Designing a minibinder against a Streptomyces sigma-70 protein

How does a small helical protein grip a surface that is mostly nonpolar, with exposed backbone and only scattered charges? Its side chains must fit closely enough to exclude water, while any polar group they bury needs a partner. That is the problem posed by this site on RNA polymerase subunit sigma-70 from an unclassified Streptomyces, whose sequence here may cover just one domain.

Target sequence: MATGDDDGLLAVLDPDVMARSGAAVTTGAAAVARGASSYAHLAAAARPALVDGATGLVVLVDGRVERALAFTFVGGGRIALIDVTSDPGRLSQLNVTLPWFRN

Starting binder, 72 residues: MDEEEKERAKTILRFKFERLWELAKRNKTRSARRYFRSELRDLRRIYAENFPDDDDLSLINVMYFLYPALDD

Predicted structure:
Amino acid sequence: MATGDDDGLLAVLDPDVMARSGAAVTTGAAAVARGASSYAHLAAAARPALVDGATGLVVLVDGRVERALAFTFVGGGRIALIDVTSDPGRLSQLNVTLPWFRN
Amino acid sequence: MDEEEKERAKTILRFKFERLWELAKRNKTRSARRYFRSELRDLRRIYAENFPDDDDLSLINVMYFLYPALDD
Repeated sequence: MATGDDDGLLAVLDPDVMARSGAAVTTGAAAVARGASSYAHLAAAARPALVDGATGLVVLVDGRVERALAFTFVGGGRIALIDVTSDPGRLSQLNVTLPWFRN
Repeated sequence: MDEEEKERAKTILRFKFERLWELAKRNKTRSARRYFRSELRDLRRIYAENFPDDDDLSLINVMYFLYPALDD
């Protein structure tokens, strides 16, 4: 709500969206949008990906996946759940494919 | 709208979205970012309104989620 990008992110987040990272949970579109802004410095390293077959994001550092976000969607492709994986052991078990629009 | 017309419309919108995204990555001035953000928002809205059940909408929404992260 307080960020300058609230209108944009609120259009793609379910009002009751939940973001999970280990034991940490953030609930609600405004709270999740604020959390996304705190990761803005990683934008250059983030890429769209399929994470275990689901549309998501990966953060690449030196060609290695250092973080993965798996997304669960509701109607209109709105994001309802974001599962953040940062543990190297769990990351090595994810099936990651890097889709992108064709030119 | 028949299926061929729908697919053509989707292809045009996806191409415009991708092209504009690539321009936004290259042009990081505040005024350019406001322009691109507004244009990307409008393209996403048009896609969502016309093709709400299309699988590519999820990818467009994820890409749109990334846009604020280009602000460093």

All structures and binding changes here are computed predictions, not laboratory observations. Each trial makes substitutions in the binder and is compared with the best design so far.

1. Q: In the binder's third helix, L57 rests on target G76, while N61 touches target V12 and hydrogen-bonds to the backbone of G76 and G77. How would you describe the impact of L57H and N61S on binding? A: Strongly negative, the prediction says. No reliable bound arrangement emerges. Serine may be too short for asparagine's hydrogen bonds, but the polar histidine could also be responsible.

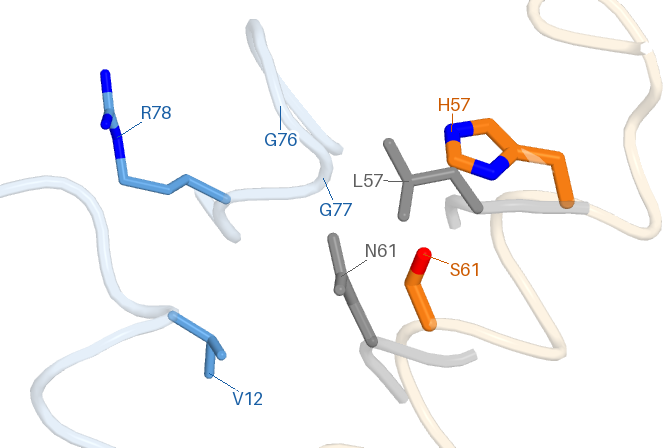
N61S and L57H near target V12, G76, G77 and R78, with old side chains gray, new ones orange and target residues blue. Throughout, dashed lines are the polar contacts of just the one model drawn; some don't hold up in repeat predictions, and the text doesn't count them.

2. Q: Binder M63, in the third helix, contacts target P48. Does M63F make the association less stable? A: No, predicted stability is about the same. The ring keeps P48 and reaches target W100 and F101, so extra contact need not bring an advantage. M63 stays.

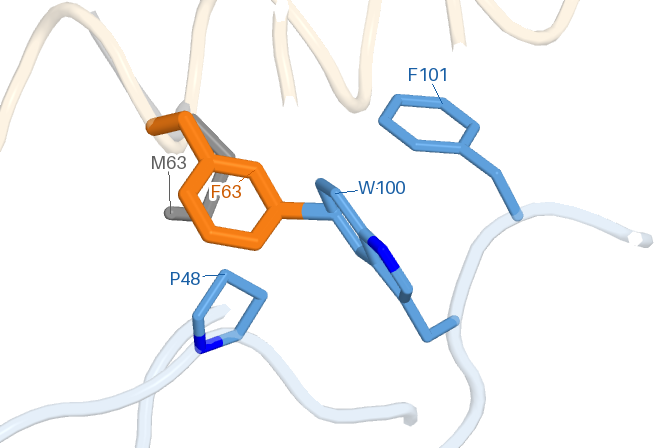
M63F with target P48, W100 and F101.

3. Q: Binder Y64, in the third helix, lies against target G8 and V12, and D72 at the chain's end grazes target A40. Would you expect Y64R and D72R to help engagement? A: No, they should hinder it severely. The model cannot place the binder with confidence. A charge may suit the nonpolar patch poorly, though either arginine could be at fault.

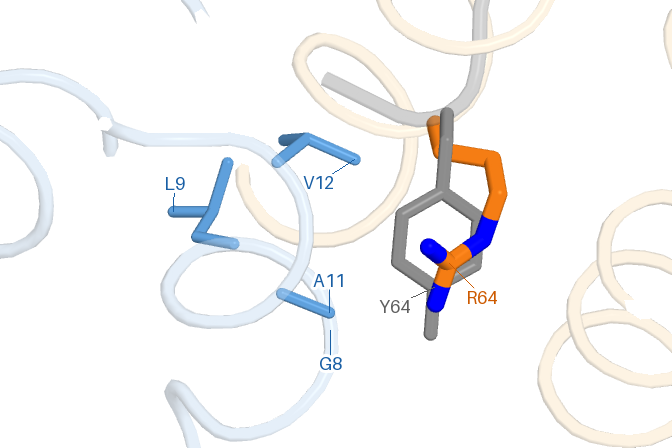
Y64R with target G8, L9, A11 and V12.

4. Q: Binder E18, in the first helix, touches target F101, and L59, in the third, touches P48 and F101. How do E18L and L59I change binding? A: They erode predicted binding. L18 keeps F101, but I59 moves to target T55 and W100, and the binder shifts. Isoleucine branches closer to the backbone, which may spoil leucine's fit.

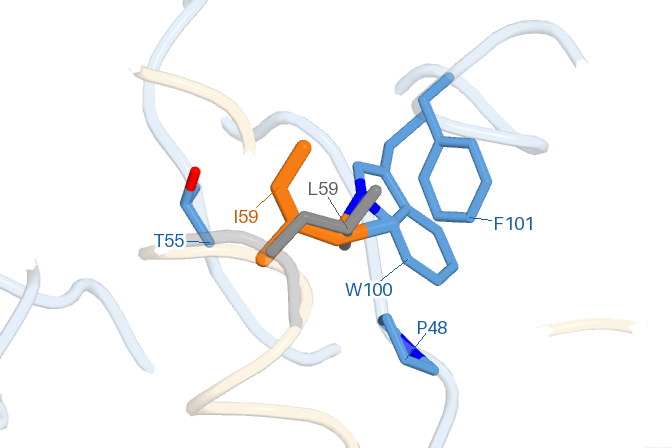
L59I with target P48, T55, W100 and F101.

5. Q: Binder E22, in the first helix, has no lasting target contact, while L59 sits against target P48 and F101. What is the impact of E22R with L59I? A: Negative, most likely. R22 only brushes F101, I59 contacts W100 and F101 without P48, and binder A69 leaves target A40. Two setbacks now share L59I, making it the suspect, though it is never tested alone.

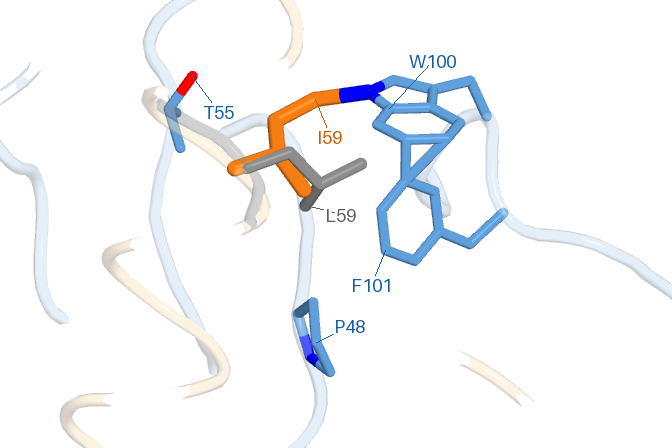
L59I beside target P48, T55, W100 and F101.

6. Q: Binder P52, in a loop, skims target G76, and I60, in the third helix, skims F101. Do P52V and I60L make the association less stable? A: Yes, it is predicted to be less stable. Neither new residue holds a contact, and binder Y64 loses target G8. Such light contacts explain little; proline may matter for shaping the loop.

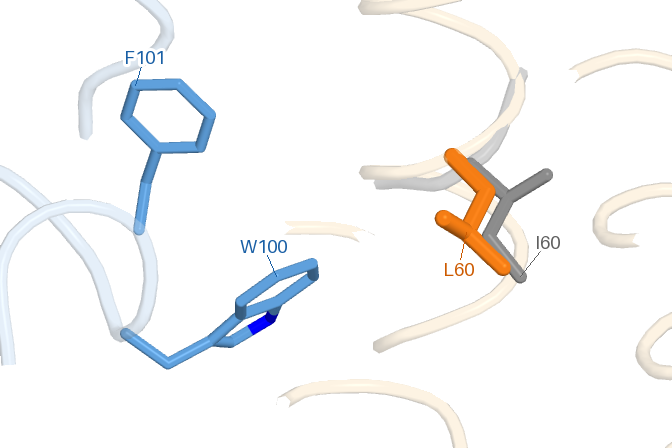
I60L with target W100 and F101.

7. Q: Binder L59 touches target P48 and F101, while N61 touches V12 and bonds to the G76 and G77 backbone. Would you expect L59I and N61E to help? A: No, they should hinder engagement greatly. No dependable complex is found. Glutamate cannot donate hydrogen bonds as asparagine does, which may compound any cost of L59I.

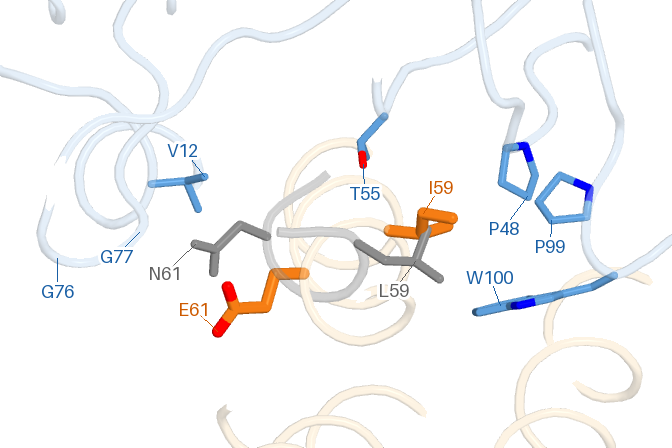
L59I and N61E with target V12, P48, G76, G77 and W100.

8. Q: Binder P68, late in the third helix, contacts target L9. How does P68V change binding? A: It boosts predicted binding. Valine covers target G8 as well as L9. Binder W21 gains target P48 and F65 gains V12, although Y64 loses V12 and A69 loses A40. Valine restores the backbone hydrogen-bond donor that proline lacks, perhaps seating the helix better. P68V is carried forward.

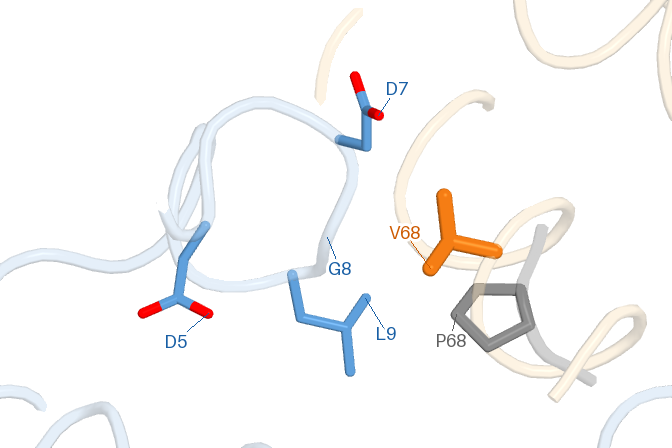
P68V with target D5, D7, G8 and L9.

9. Q: Binder S58, in the third helix, meets target F73, and D72 lightly touches target S37. How would you describe the impact of S58R and D72Q? A: Positive, most likely. R58 keeps F73, Q72 settles against S37, and binder R45 forms a salt bridge with target D6. Arginine may cover the ring better, or less negative charge may suit the target's aspartates. Credit cannot be divided, and both are kept.

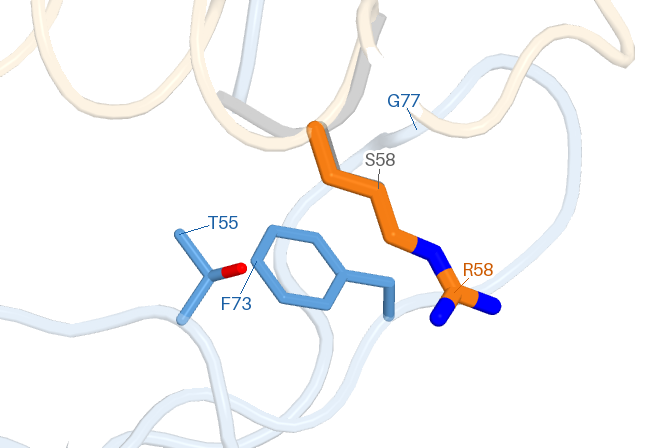
S58R with target T55, F73 and G77.

10. Q: Binder R14, in the first helix, lies on target F101 and hydrogen-bonds to the R102 backbone. Does R14V make the association less stable? A: Yes, predicted stability falls. Valine keeps F101 but loses the hydrogen bond, and the links from binder R37 and R45 to target D7 and D6 disappear. A short, uncharged side chain seems a poor replacement here.

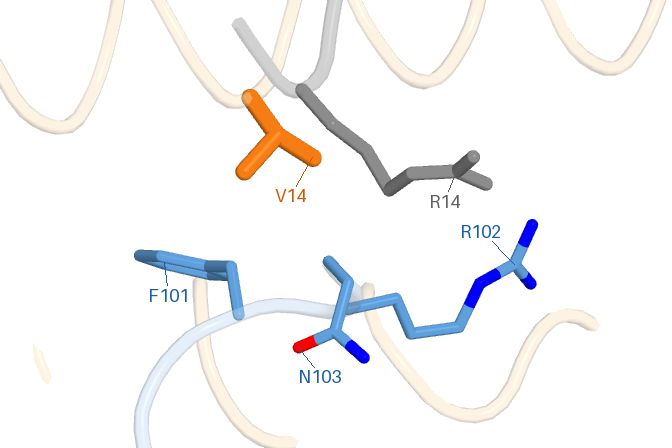
R14V with target F101, R102 and N103.

11. Q: In the binder's third helix, D56 touches target F101, and V62 nestles among target T55, L57, F71 and F73. Would you expect D56R and V62L to help? A: No, they should hinder engagement. R56 has no stable contact, L62 trades target L57 for G56 and I79, and binder R14, E18 and I60 all lose F101. Either the charge reversal or the extra bulk could disturb the fit.

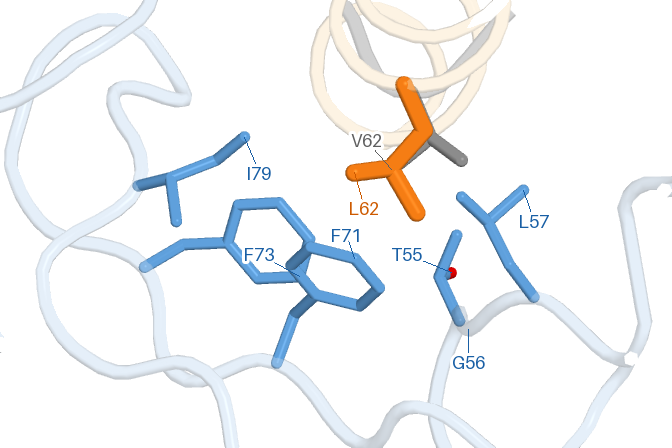
V62L with target T55, G56, L57, F71, F73 and I79.

12. Q: Binder Y64 now hydrogen-bonds to the backbone of target D6, and A69, in the same helix, grazes target L9, A40 and A43. How do Y64H and A69D change binding? A: They erode it sharply in the prediction. H64 bonds to the target G8 backbone instead and touches V12, while D69 presses on A36. A carboxylate among nonpolar groups is probably costly, though losing tyrosine may also matter.

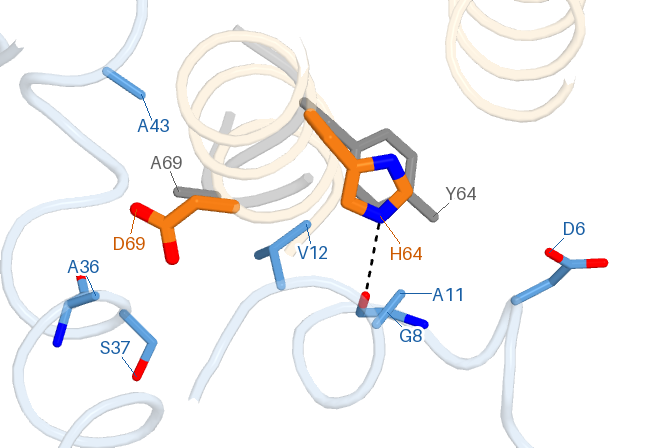
Y64H and A69D with target D6, G8, V12, A36 and A43.

13. Q: Binder R58 rests on target F73, and I60 now rests on F101. What is the impact of R58N and I60S? A: Very negative, most likely. The binder's placement becomes uncertain. Both substitutions put shorter polar groups beside aromatic rings, plausibly leaving them poorly covered.

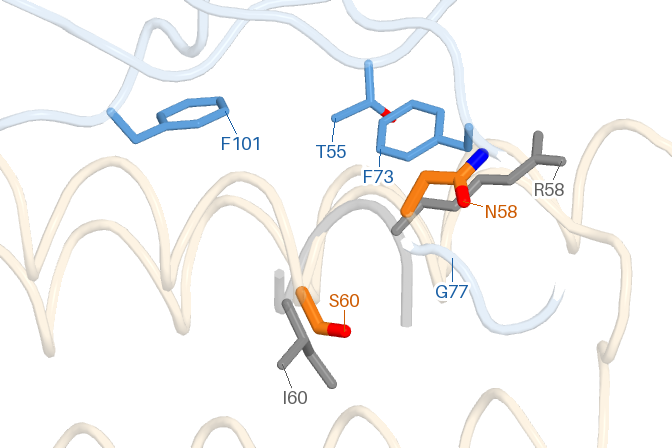
R58N and I60S with target T55, F73, G77 and F101.

14. Q: Binder K25, in the first helix, just reaches target A46, and L66, in the third, contacts target A43, A46, R47 and L57. Do K25R and L66I make the association less stable? A: No, it is predicted to become more stable. R25 hydrogen-bonds to the backbone of target A43, A44 and A46, despite the positive R47 nearby, and I66 exchanges A43 for P48. Arginine's several donors may suit the exposed carbonyls at this helix end, though isoleucine could contribute too. Both are carried forward.

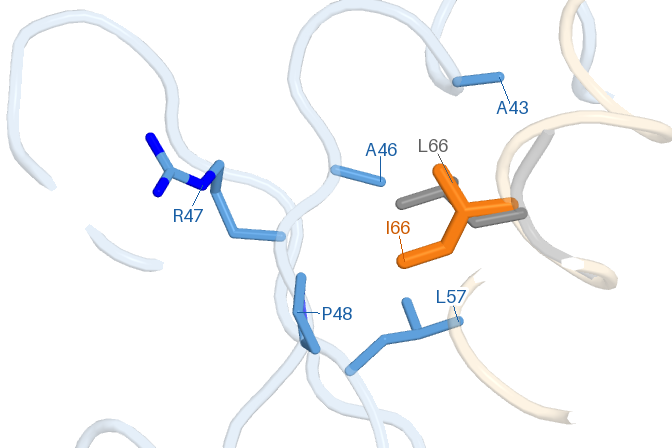
L66I with target A43, A46, R47, P48 and L57.

15. Q: Binder F65, in the third helix, sits among target L9, V12, L13, L57 and F71, and Q72 touches S37. Would you expect F65M and Q72N to help? A: No, modelled engagement seems unaffected. M65 contacts target L9, F71 and I79, while N72 brushes S37 and A40. Flexible methionine may be an adequate nonpolar filler. Neither is kept.

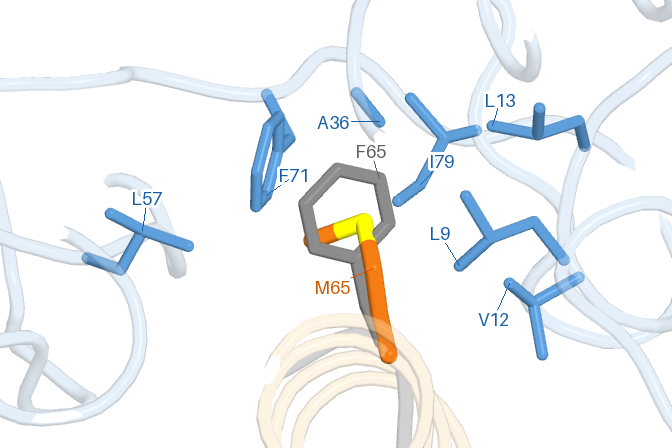
F65M with target L9, V12, L13, L57, F71 and I79.

16. Q: Binder R14 contacts target F101 and the R102 backbone, while S31, in the second helix, has no regular contact. How do R14K and S31A change binding? A: They leave predicted binding about as it is, and are not adopted. A31 stays clear of the target, and K14 keeps F101 without the hydrogen bond. Valine also lacks that bond, so length or positive charge may be what counts here.

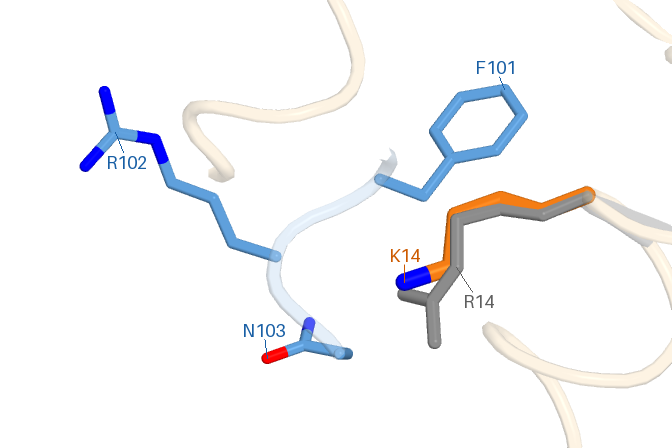
R14K with target F101, R102 and N103.

17. Q: Binder R44, in the second helix, leans on target V12, and binder L57 on target G76. How would you describe the impact of R44K and L57F? A: Strongly negative, most likely. K44 only skims A11 and V12, F57 only skims G76, and the hydrogen bonds from binder R25 to target A44 and binder D56 to target R102 vanish. As with histidine, a ring may fit poorly at position 57, but neither ring is tested alone.

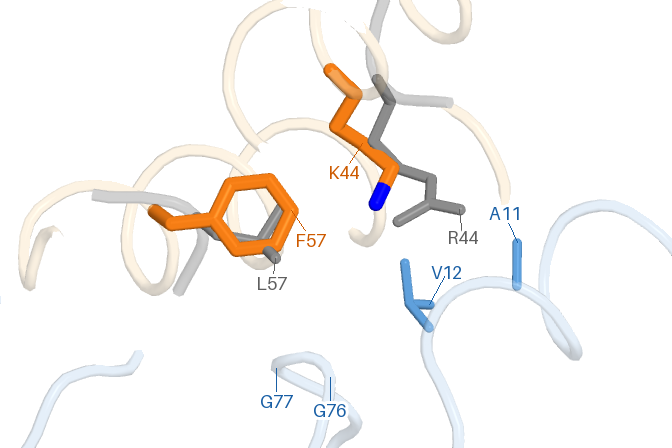
R44K and L57F with target A11, V12, G76 and G77.

18. Q: Binder E18 lies against target F101. Does E18K make the association less stable? A: No, computed stability is about the same. Lysine also touches F101, suggesting that the side chain's carbon stem matters more than its charge. E18 remains.

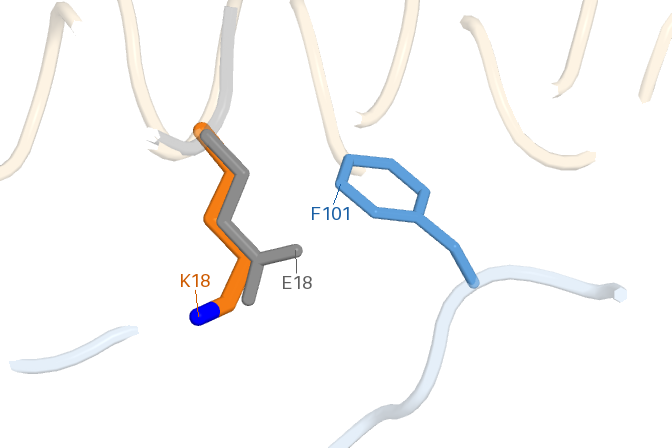
E18K with target F101.

19. Q: Binder D71, at the end of the third helix, makes no persistent target contact. Would you expect D71A to help? A: No, predicted engagement seems unaffected. Alanine makes no steady contact either, so this position probably contributes little. D71 remains.

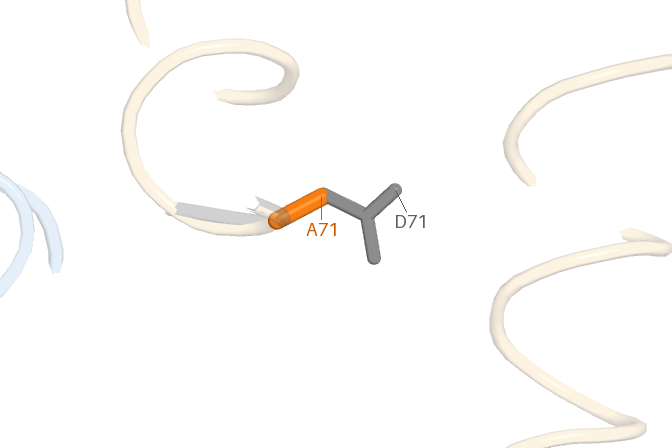
D71A, with no target residue close enough to be drawn.

The best design overall comes from trial 14 and carries K25R, S58R, L66I, P68V and D72Q. Its modelled interface is confident, and it is predicted to bind far better than the start.

Final binder: MDEEEKERAKTILRFKFERLWELARRNKTRSARRYFRSELRDLRRIYAENFPDDDDLRLINVMYFIYVALDQ

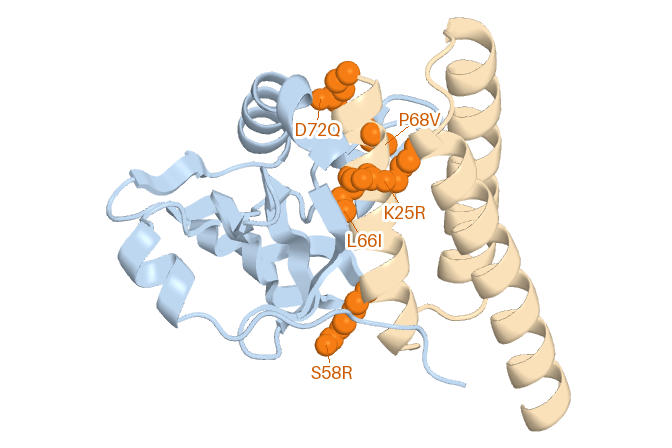
The whole final complex, with the target pale blue, the binder pale orange and the side chains that differ from the start as orange spheres.

So what does this target want? The predictions favor a closely fitted, largely nonpolar third helix. Binder V62 and F65 meet the surface around target F71, I66 lies by P48, and V68 covers G8 and L9. Leucine appears preferable at 57 and 59, and isoleucine at 60, while methionine seems acceptable at 65 and phenylalanine at 63.

Around that core, the predictions favor polar groups with partners: binder N61 at the backbone of target G76 and G77, R25 at the backbone of A43, A44 and A46, and R37 and R45 beside D7 and D6. They also favor a long positive side chain at binder position 14, with R58 on target F73 and Q72 on S37.

The predictions weigh against valine at 14, isoleucine at 59, rings at 57, small polar residues at 58 and 60, charge at 69, and replacing N61 or Y64. The pairing of D56R with V62L also looks unfavorable. Apart from valine at 14, these warnings come from paired substitutions, so the blame on any one residue remains an inference.